The target is a DUF3800 domain-containing protein from Bifidobacteriaceae.

Target sequence: MNASTAWGDESIRHKGMPLPSYLLCACIVEDPDQARNTLMRIKPRNAGKLHWRQMTTRDKSASMEAIASLDTLSFIIVAEQADGVNDERARRKCLERLLRLLEAQGITMLTLESRTPIQDKRDRQYVAYLHTNHTLHAIKLSHAIGADEPCLWLPDQILGAYGDTRSHESDFSGILERITLEDVFSC

Starting minibinder: LKKFIRVLKKFARHAQRGFRENLKYLRNSPYSTEDDIAFVEDIRRKFEKFYRKRLKELKEELREAEAQ

A model of the two together, with the target as the first chain:
Amino acid sequence: MNASTAWGDESIRHKGMPLPSYLLCACIVEDPDQARNTLMRIKPRNAGKLHWRQMTTRDKSASMEAIASLDTLSFIIVAEQADGVNDERARRKCLERLLRLLEAQGITMLTLESRTPIQDKRDRQYVAYLHTNHTLHAIKLSHAIGADEPCLWLPDQILGAYGDTRSHESDFSGILERITLEDVFSC
Amino acid sequence: LKKFIRVLKKFARHAQRGFRENLKYLRNSPYSTEDDIAFVEDIRRKFEKFYRKRLKELKEELREAEAQ
Repeated sequence: MNASTAWGDESIRHKGMPLPSYLLCACIVEDPDQARNTLMRIKPRNAGKLHWRQMTTRDKSASMEAIASLDTLSFIIVAEQADGVNDERARRKCLERLLRLLEAQGITMLTLESRTPIQDKRDRQYVAYLHTNHTLHAIKLSHAIGADEPCLWLPDQILGAYGDTRSHESDFSGILERITLEDVFSC
Repeated sequence: LKKFIRVLKKFARHAQRGFRENLKYLRNSPYSTEDDIAFVEDIRRKFEKFYRKRLKELKEELREAEAQ
């Protein structure tokens, strides 16, 4: 496996969940270039990237079939947000837990899709704090623009399929069970 | 199907090496706590359960496909 990089994305969801939840997903792939080529091929010509919420049922099914053909694994951290824990606090808890999980198994980089510059800075500052307090010792965080990095479309699709399966809008459980490890915790 | 089983085993071996190296680091660090070690051990147990279950299911699926 060449991948020392995992690619990640977030989702905020209540429908189909016992509690309002913040989700953070990371994907690793055996061959990043194969994954990029596969995802580029299924992207609509007039879109800048694959984005689950903008896709038809047919497009979603085709995407998941293509992803099932990739040599990939995904990790989904689900933070249950009891009593109105806000999203940024939940994100930090998900991020800490995900980075520890990735580091523990030898992954050296997590690349997240960029949000606003202020939000990306908060992510970097929190990860720096985690290194200073010795929660982390090796793994690094970076951000990339979704349109520029097709590997970032993978966690978007996984989270979308996960959410649709949980809300019974579709059933991708067969594919997801093959390639996804879920970790649920209470904030 | 045979290819994915091999790749899944490769992912599992990489993860196990990572767990061993990270536990060694934590056990030798003056800054780590028992909770830090327990977290990594808990994640390792979840990973081992996931990989074992998934490999078992895929091998069964392969046997059924080859019997066709």

Every structure and binding effect here is computed rather than measured.

## Round 1: Three edits in helix 2

Q: Which way do the binder edits K46S, F50L and R54A shift predicted affinity?

A: Sharply downward. Originally, K46 forms a salt bridge with target D183, F50 rests against target L73, T180 and L181, and R54 hydrogen-bonds to target R178's backbone. The variant has no reliable pose, and blame cannot be apportioned. The starting design remains the reference, our best so far.

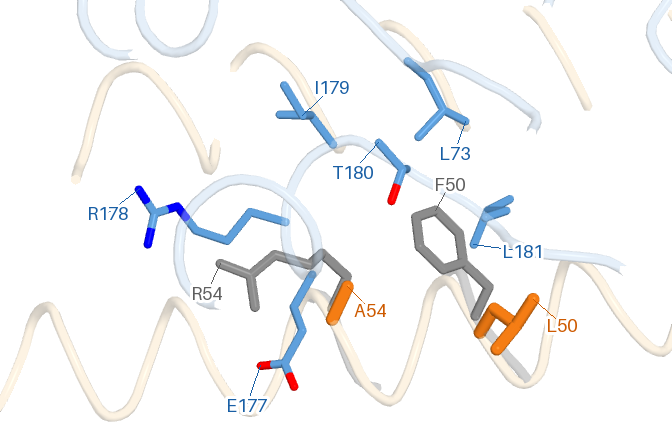
F50L and R54A near target L73, R178 and L181, with old side chains gray, new ones orange and target residues blue. Here and below, any dashes link polar atoms that lie close in one sampled model; the text follows the consensus of the predictions, so the two can differ.

## Round 2: Positions 39 and 54

Q: Do F39Q and R54D help or harm predicted binding?

A: They harm it badly. In the reference, F39's ring lies against target R97 and R100, while R54 meets R178. Both replacements are smaller, perhaps giving up useful surface, but no dependable pose emerges to show it.

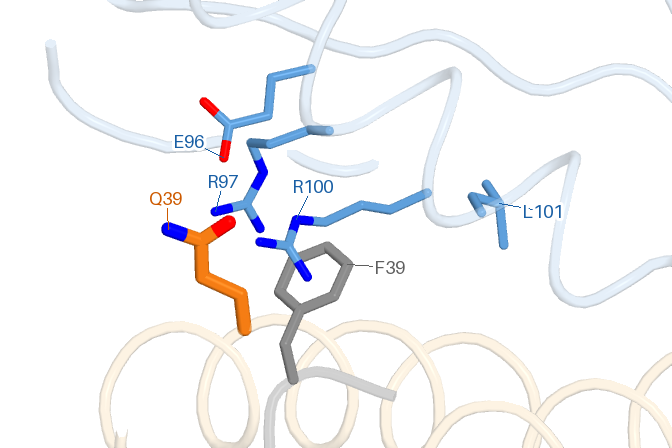
F39Q beside target R97, R100 and L101.

## Round 3: Position 25

Q: Does modelled binding survive Y25R intact?

A: No, it weakens. Arginine keeps tyrosine's contact with target H137 and adds a hydrogen bond, but binder N22 loses its own bond to H137. Binder F11 and H14 also lose contacts, so the local gain may cost more elsewhere.

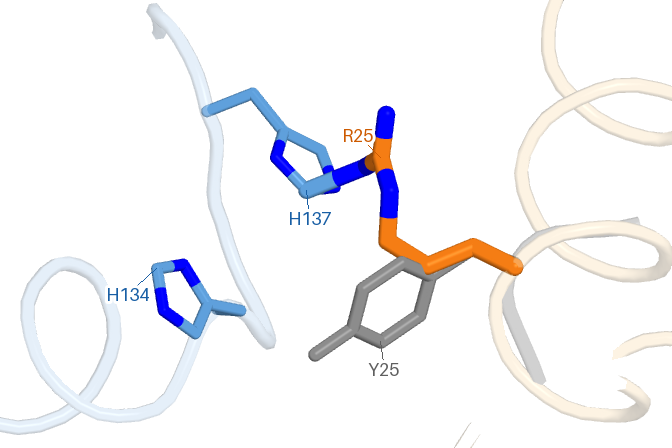
Y25R near target H134 and H137, with the old binder laid onto the new pose.

## Round 4: Positions 19, 36 and 46

Q: If F19L, D36E and K46P were made, would predicted binding suffer?

A: Yes, severely. Beforehand, F19 lies against target A104 and Q105, D36 pairs with R100, and K46 with D183. Afterward, the binder cannot be placed with confidence. Proline disrupts helices, making it a suspect, though it is not tested alone.

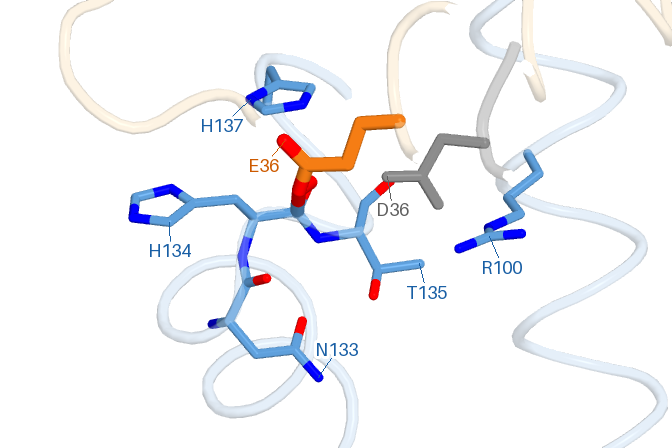
D36E near target R100, H134 and T135.

## Round 5: Position 11

Q: In which direction does F11E move computed affinity?

A: Steeply down, leaving no trustworthy pose. F11 in helix 1 nestles among target I28, V29, E30 and D71 through L73. Glutamate probably fails here by putting negative charge among hydrophobic groups and two acids.

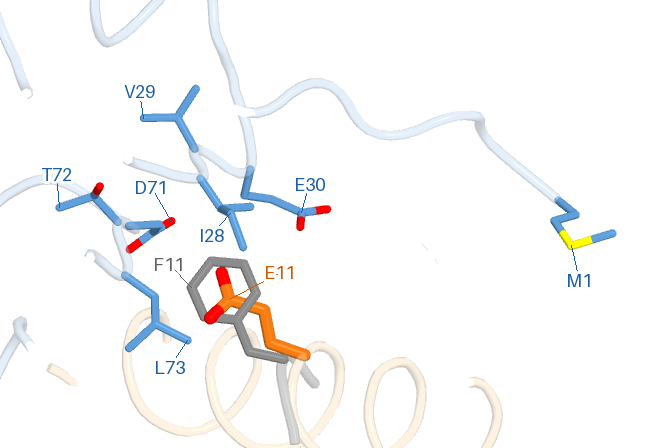
F11E among target I28, V29, E30, D71 and L73.

## Round 6: Positions 25 and 36

Q: Plainly, do Y25R and D36M help or harm in the model?

A: They help greatly, and both enter the reference. R25 stays against target H137, while M36 trades aspartate's salt bridge with R100 for glancing contact with R100 and the N133–T135 loop. Since Y25R alone loses ground, D36M makes the difference in this setting, though these light contacts hardly explain why.

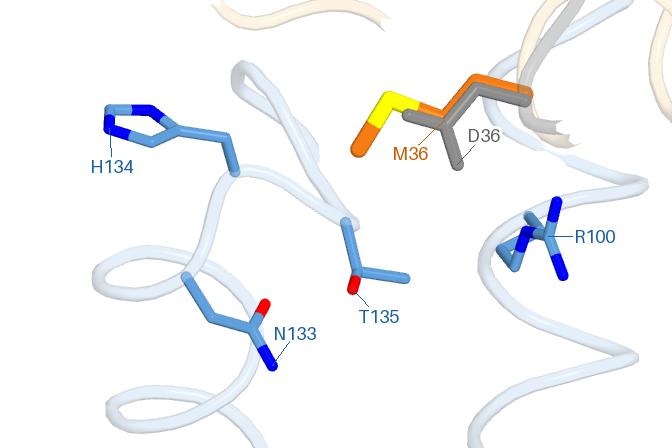
D36M near target R100, N133, H134 and T135.

## Round 7: Position 4

Q: Does predicted binding come through F4K intact?

A: Yes, and it improves, so K4 is carried forward. In the reference, F4 only grazes the target. Lysine forms a salt bridge with target D71 and hydrogen-bonds to the backbone of A68 and L70. An amine seems better suited than a ring to this cluster of oxygens.

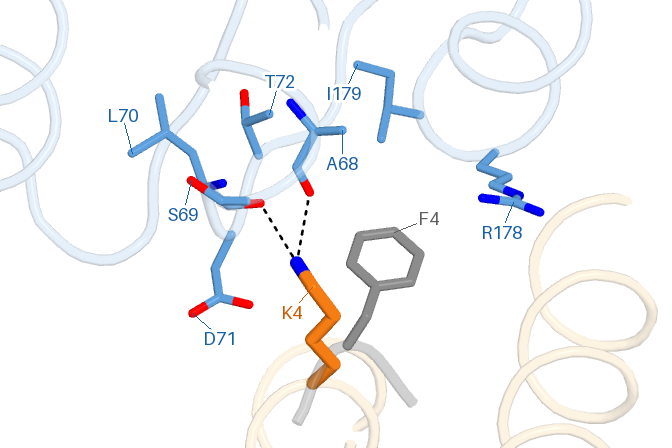
F4K beside target A68, L70 and D71.

## Round 8: Position 50

Q: Would F50L make modelled binding suffer?

A: Yes, heavily. Leucine keeps phenylalanine's contacts with target L73 and L181 but misses R178 and I179, and binder K4 loses its new bonds. Hydrophobicity alone seems insufficient; the ring's reach may hold the binder in position.

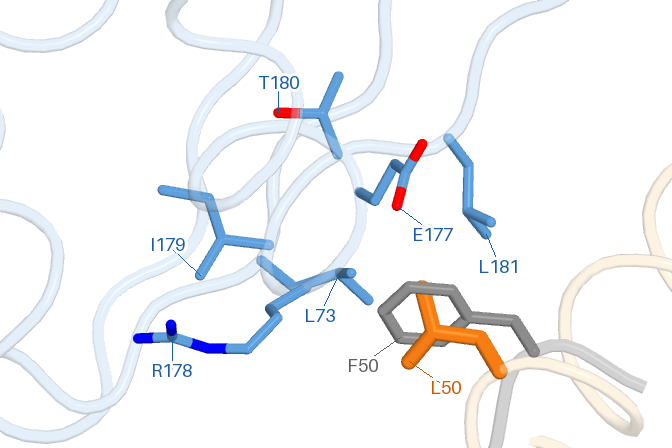
F50L against target L73, R178, I179 and L181.

## Round 9: Position 3

Q: Which way does K3R shift expected affinity?

A: Neither way, so the reference stands. Both residues form a salt bridge with target D71, suggesting either positive side chain serves.

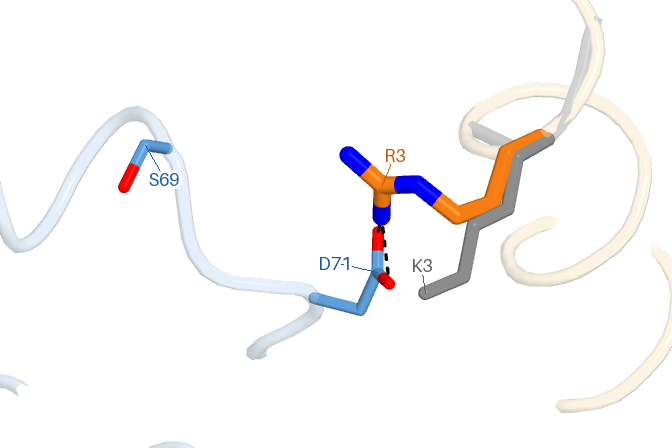
K3R near target S69 and D71.

## Round 10: Positions 3, 31 and 43

Q: Are K3R, Y31H and I43A predicted to help or harm?

A: They help, and all three join the reference. R3 keeps the bridge to target D71, and H31, in the binder's loop, touches target H134 as tyrosine does. In helix 2, A43 merely brushes target L101, where isoleucine sits snugly. The contacts offer no clear reason for the gain.

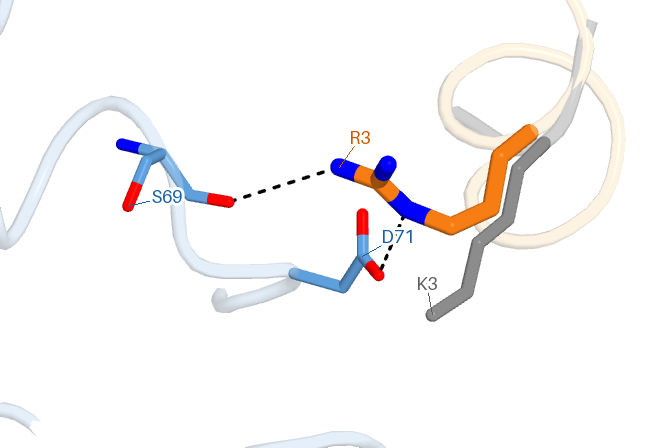
The K3R edit by target S69 and D71.

## Round 11: Positions 18, 39 and 47

Q: Does computed binding survive G18V, F39M and F47W?

A: No, it weakens greatly. V18 presses on target A104 through G106, which glycine scarcely reaches. M39 loses target L101, and W47 leaves L73 for F75, Q105 and L181. Binder F11 loses target V29 and D71, so added bulk may be displacing it, though no single edit is isolated.

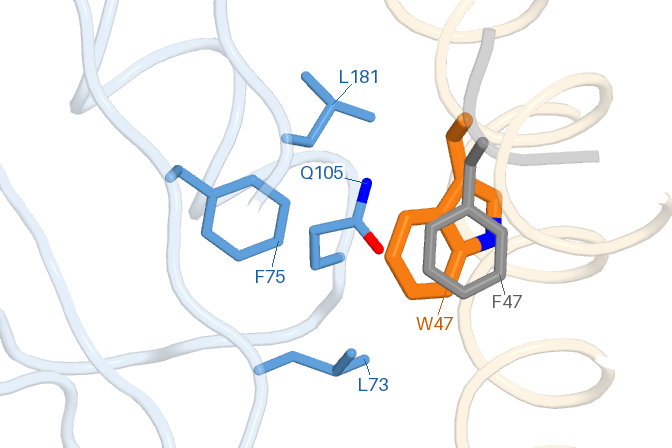
F47W among target L73, F75, Q105 and L181.

## Round 12: Position 31

Q: If H31Y were made, would predicted binding suffer?

A: No, it would hold steady, and H31 stays. Either ring rests against target H134, so this position probably contributes little to round 10's gain.

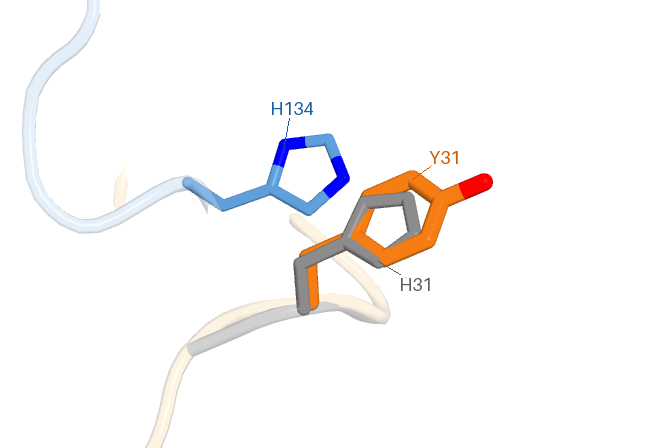
H31Y beside target H134.

## Round 13: Positions 3, 31 and 36

Q: Where do R3K, H31Y and M36D take modelled affinity?

A: Essentially nowhere, and the reference stands. Contacts with target D71 and H134 persist, and D36 restores the bridge to R100. Methionine therefore looks dispensable in this background. Of round 10's edits only I43A remains, indirectly suggesting that it supplies that gain.

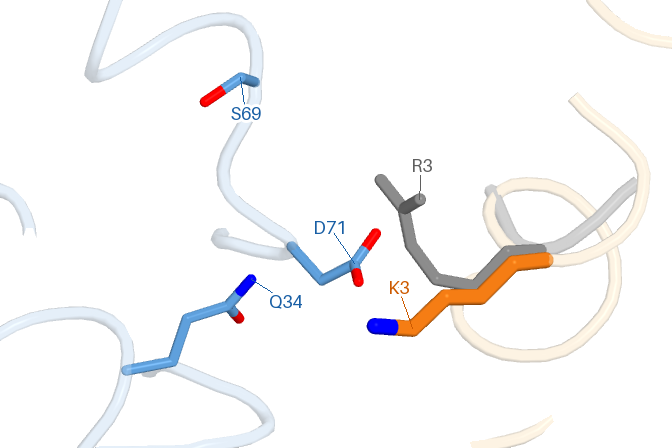
R3K near target Q34, S69 and D71.

## Round 14: Positions 40, 46 and 61

Q: Do V40L, K46G and E61I help or harm expected binding?

A: They harm it. L40 touches target A104 as valine does, and G46 replaces a lysine now only skimming L181 and D183. I61 gives up the salt bridge with target R178, which binder F50 also stops touching. That loss, or glycine loosening the helix, could be responsible.

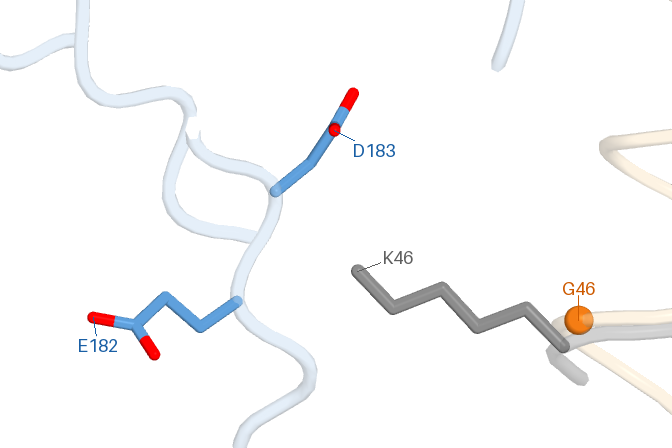
K46G near target E182 and D183.

## Round 15: Positions 19, 36 and 39

Q: Does predicted binding withstand F19Q, M36N and F39Q?

A: No, it drops sharply. Q19 loses contact with target Q105 and the backbone hydrogen bond to A104. N36, like methionine, stays peripheral. Q39 gains a hydrogen bond to target R100 but loses L101. One polar bond apparently cannot repay two lost rings, though the edits are not separated.

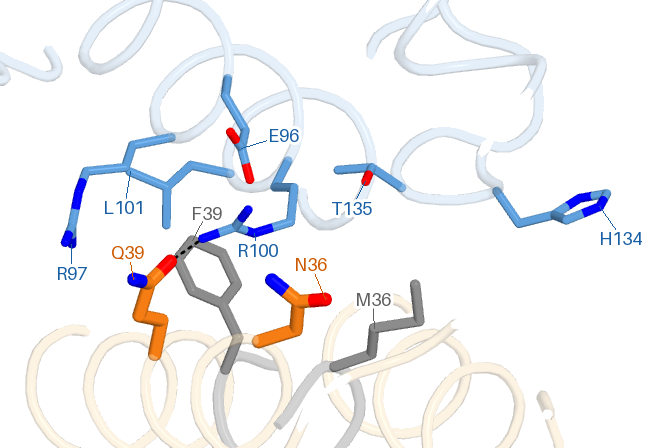
F39Q and M36N near target R97, R100, L101 and H134.

## What this target wants

The best design is round 10's, carrying K3R, F4K, Y25R, Y31H, D36M and I43A. It is predicted to bind far better than the start, with a confidently modelled interface.

Final sequence: LKRKIRVLKKFARHAQRGFRENLKRLRNSPHSTEDMIAFVEDARRKFEKFYRKRLKELKEELREAEAQ

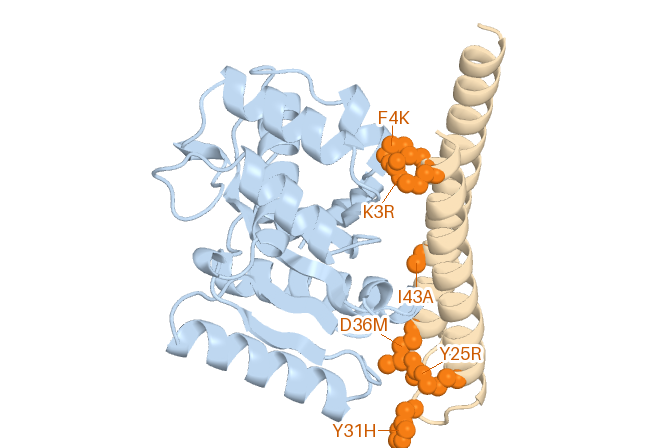
The final complex, with the target pale blue, the binder pale orange and side chains that differ from the start as orange spheres.

The predictions favor phenylalanine at binder positions 11 and 50, flanking target L73, and lysine at 4, reaching target D71 and nearby backbone oxygens. With evidence only from combined edits, they also favor F19 against target A104 and Q105, F39 against R97, R100 and L101, R54 and E61 at R178, and a small residue at 43.

Position 3 accepts lysine or arginine, 31 accepts tyrosine or histidine, and the choice at 36 depends on context. The predictions argue against an acid at 11 or leucine at 50 and, more tentatively, against polar replacements at 19 and 39, extra bulk at 18 and 47, and proline or glycine at 46.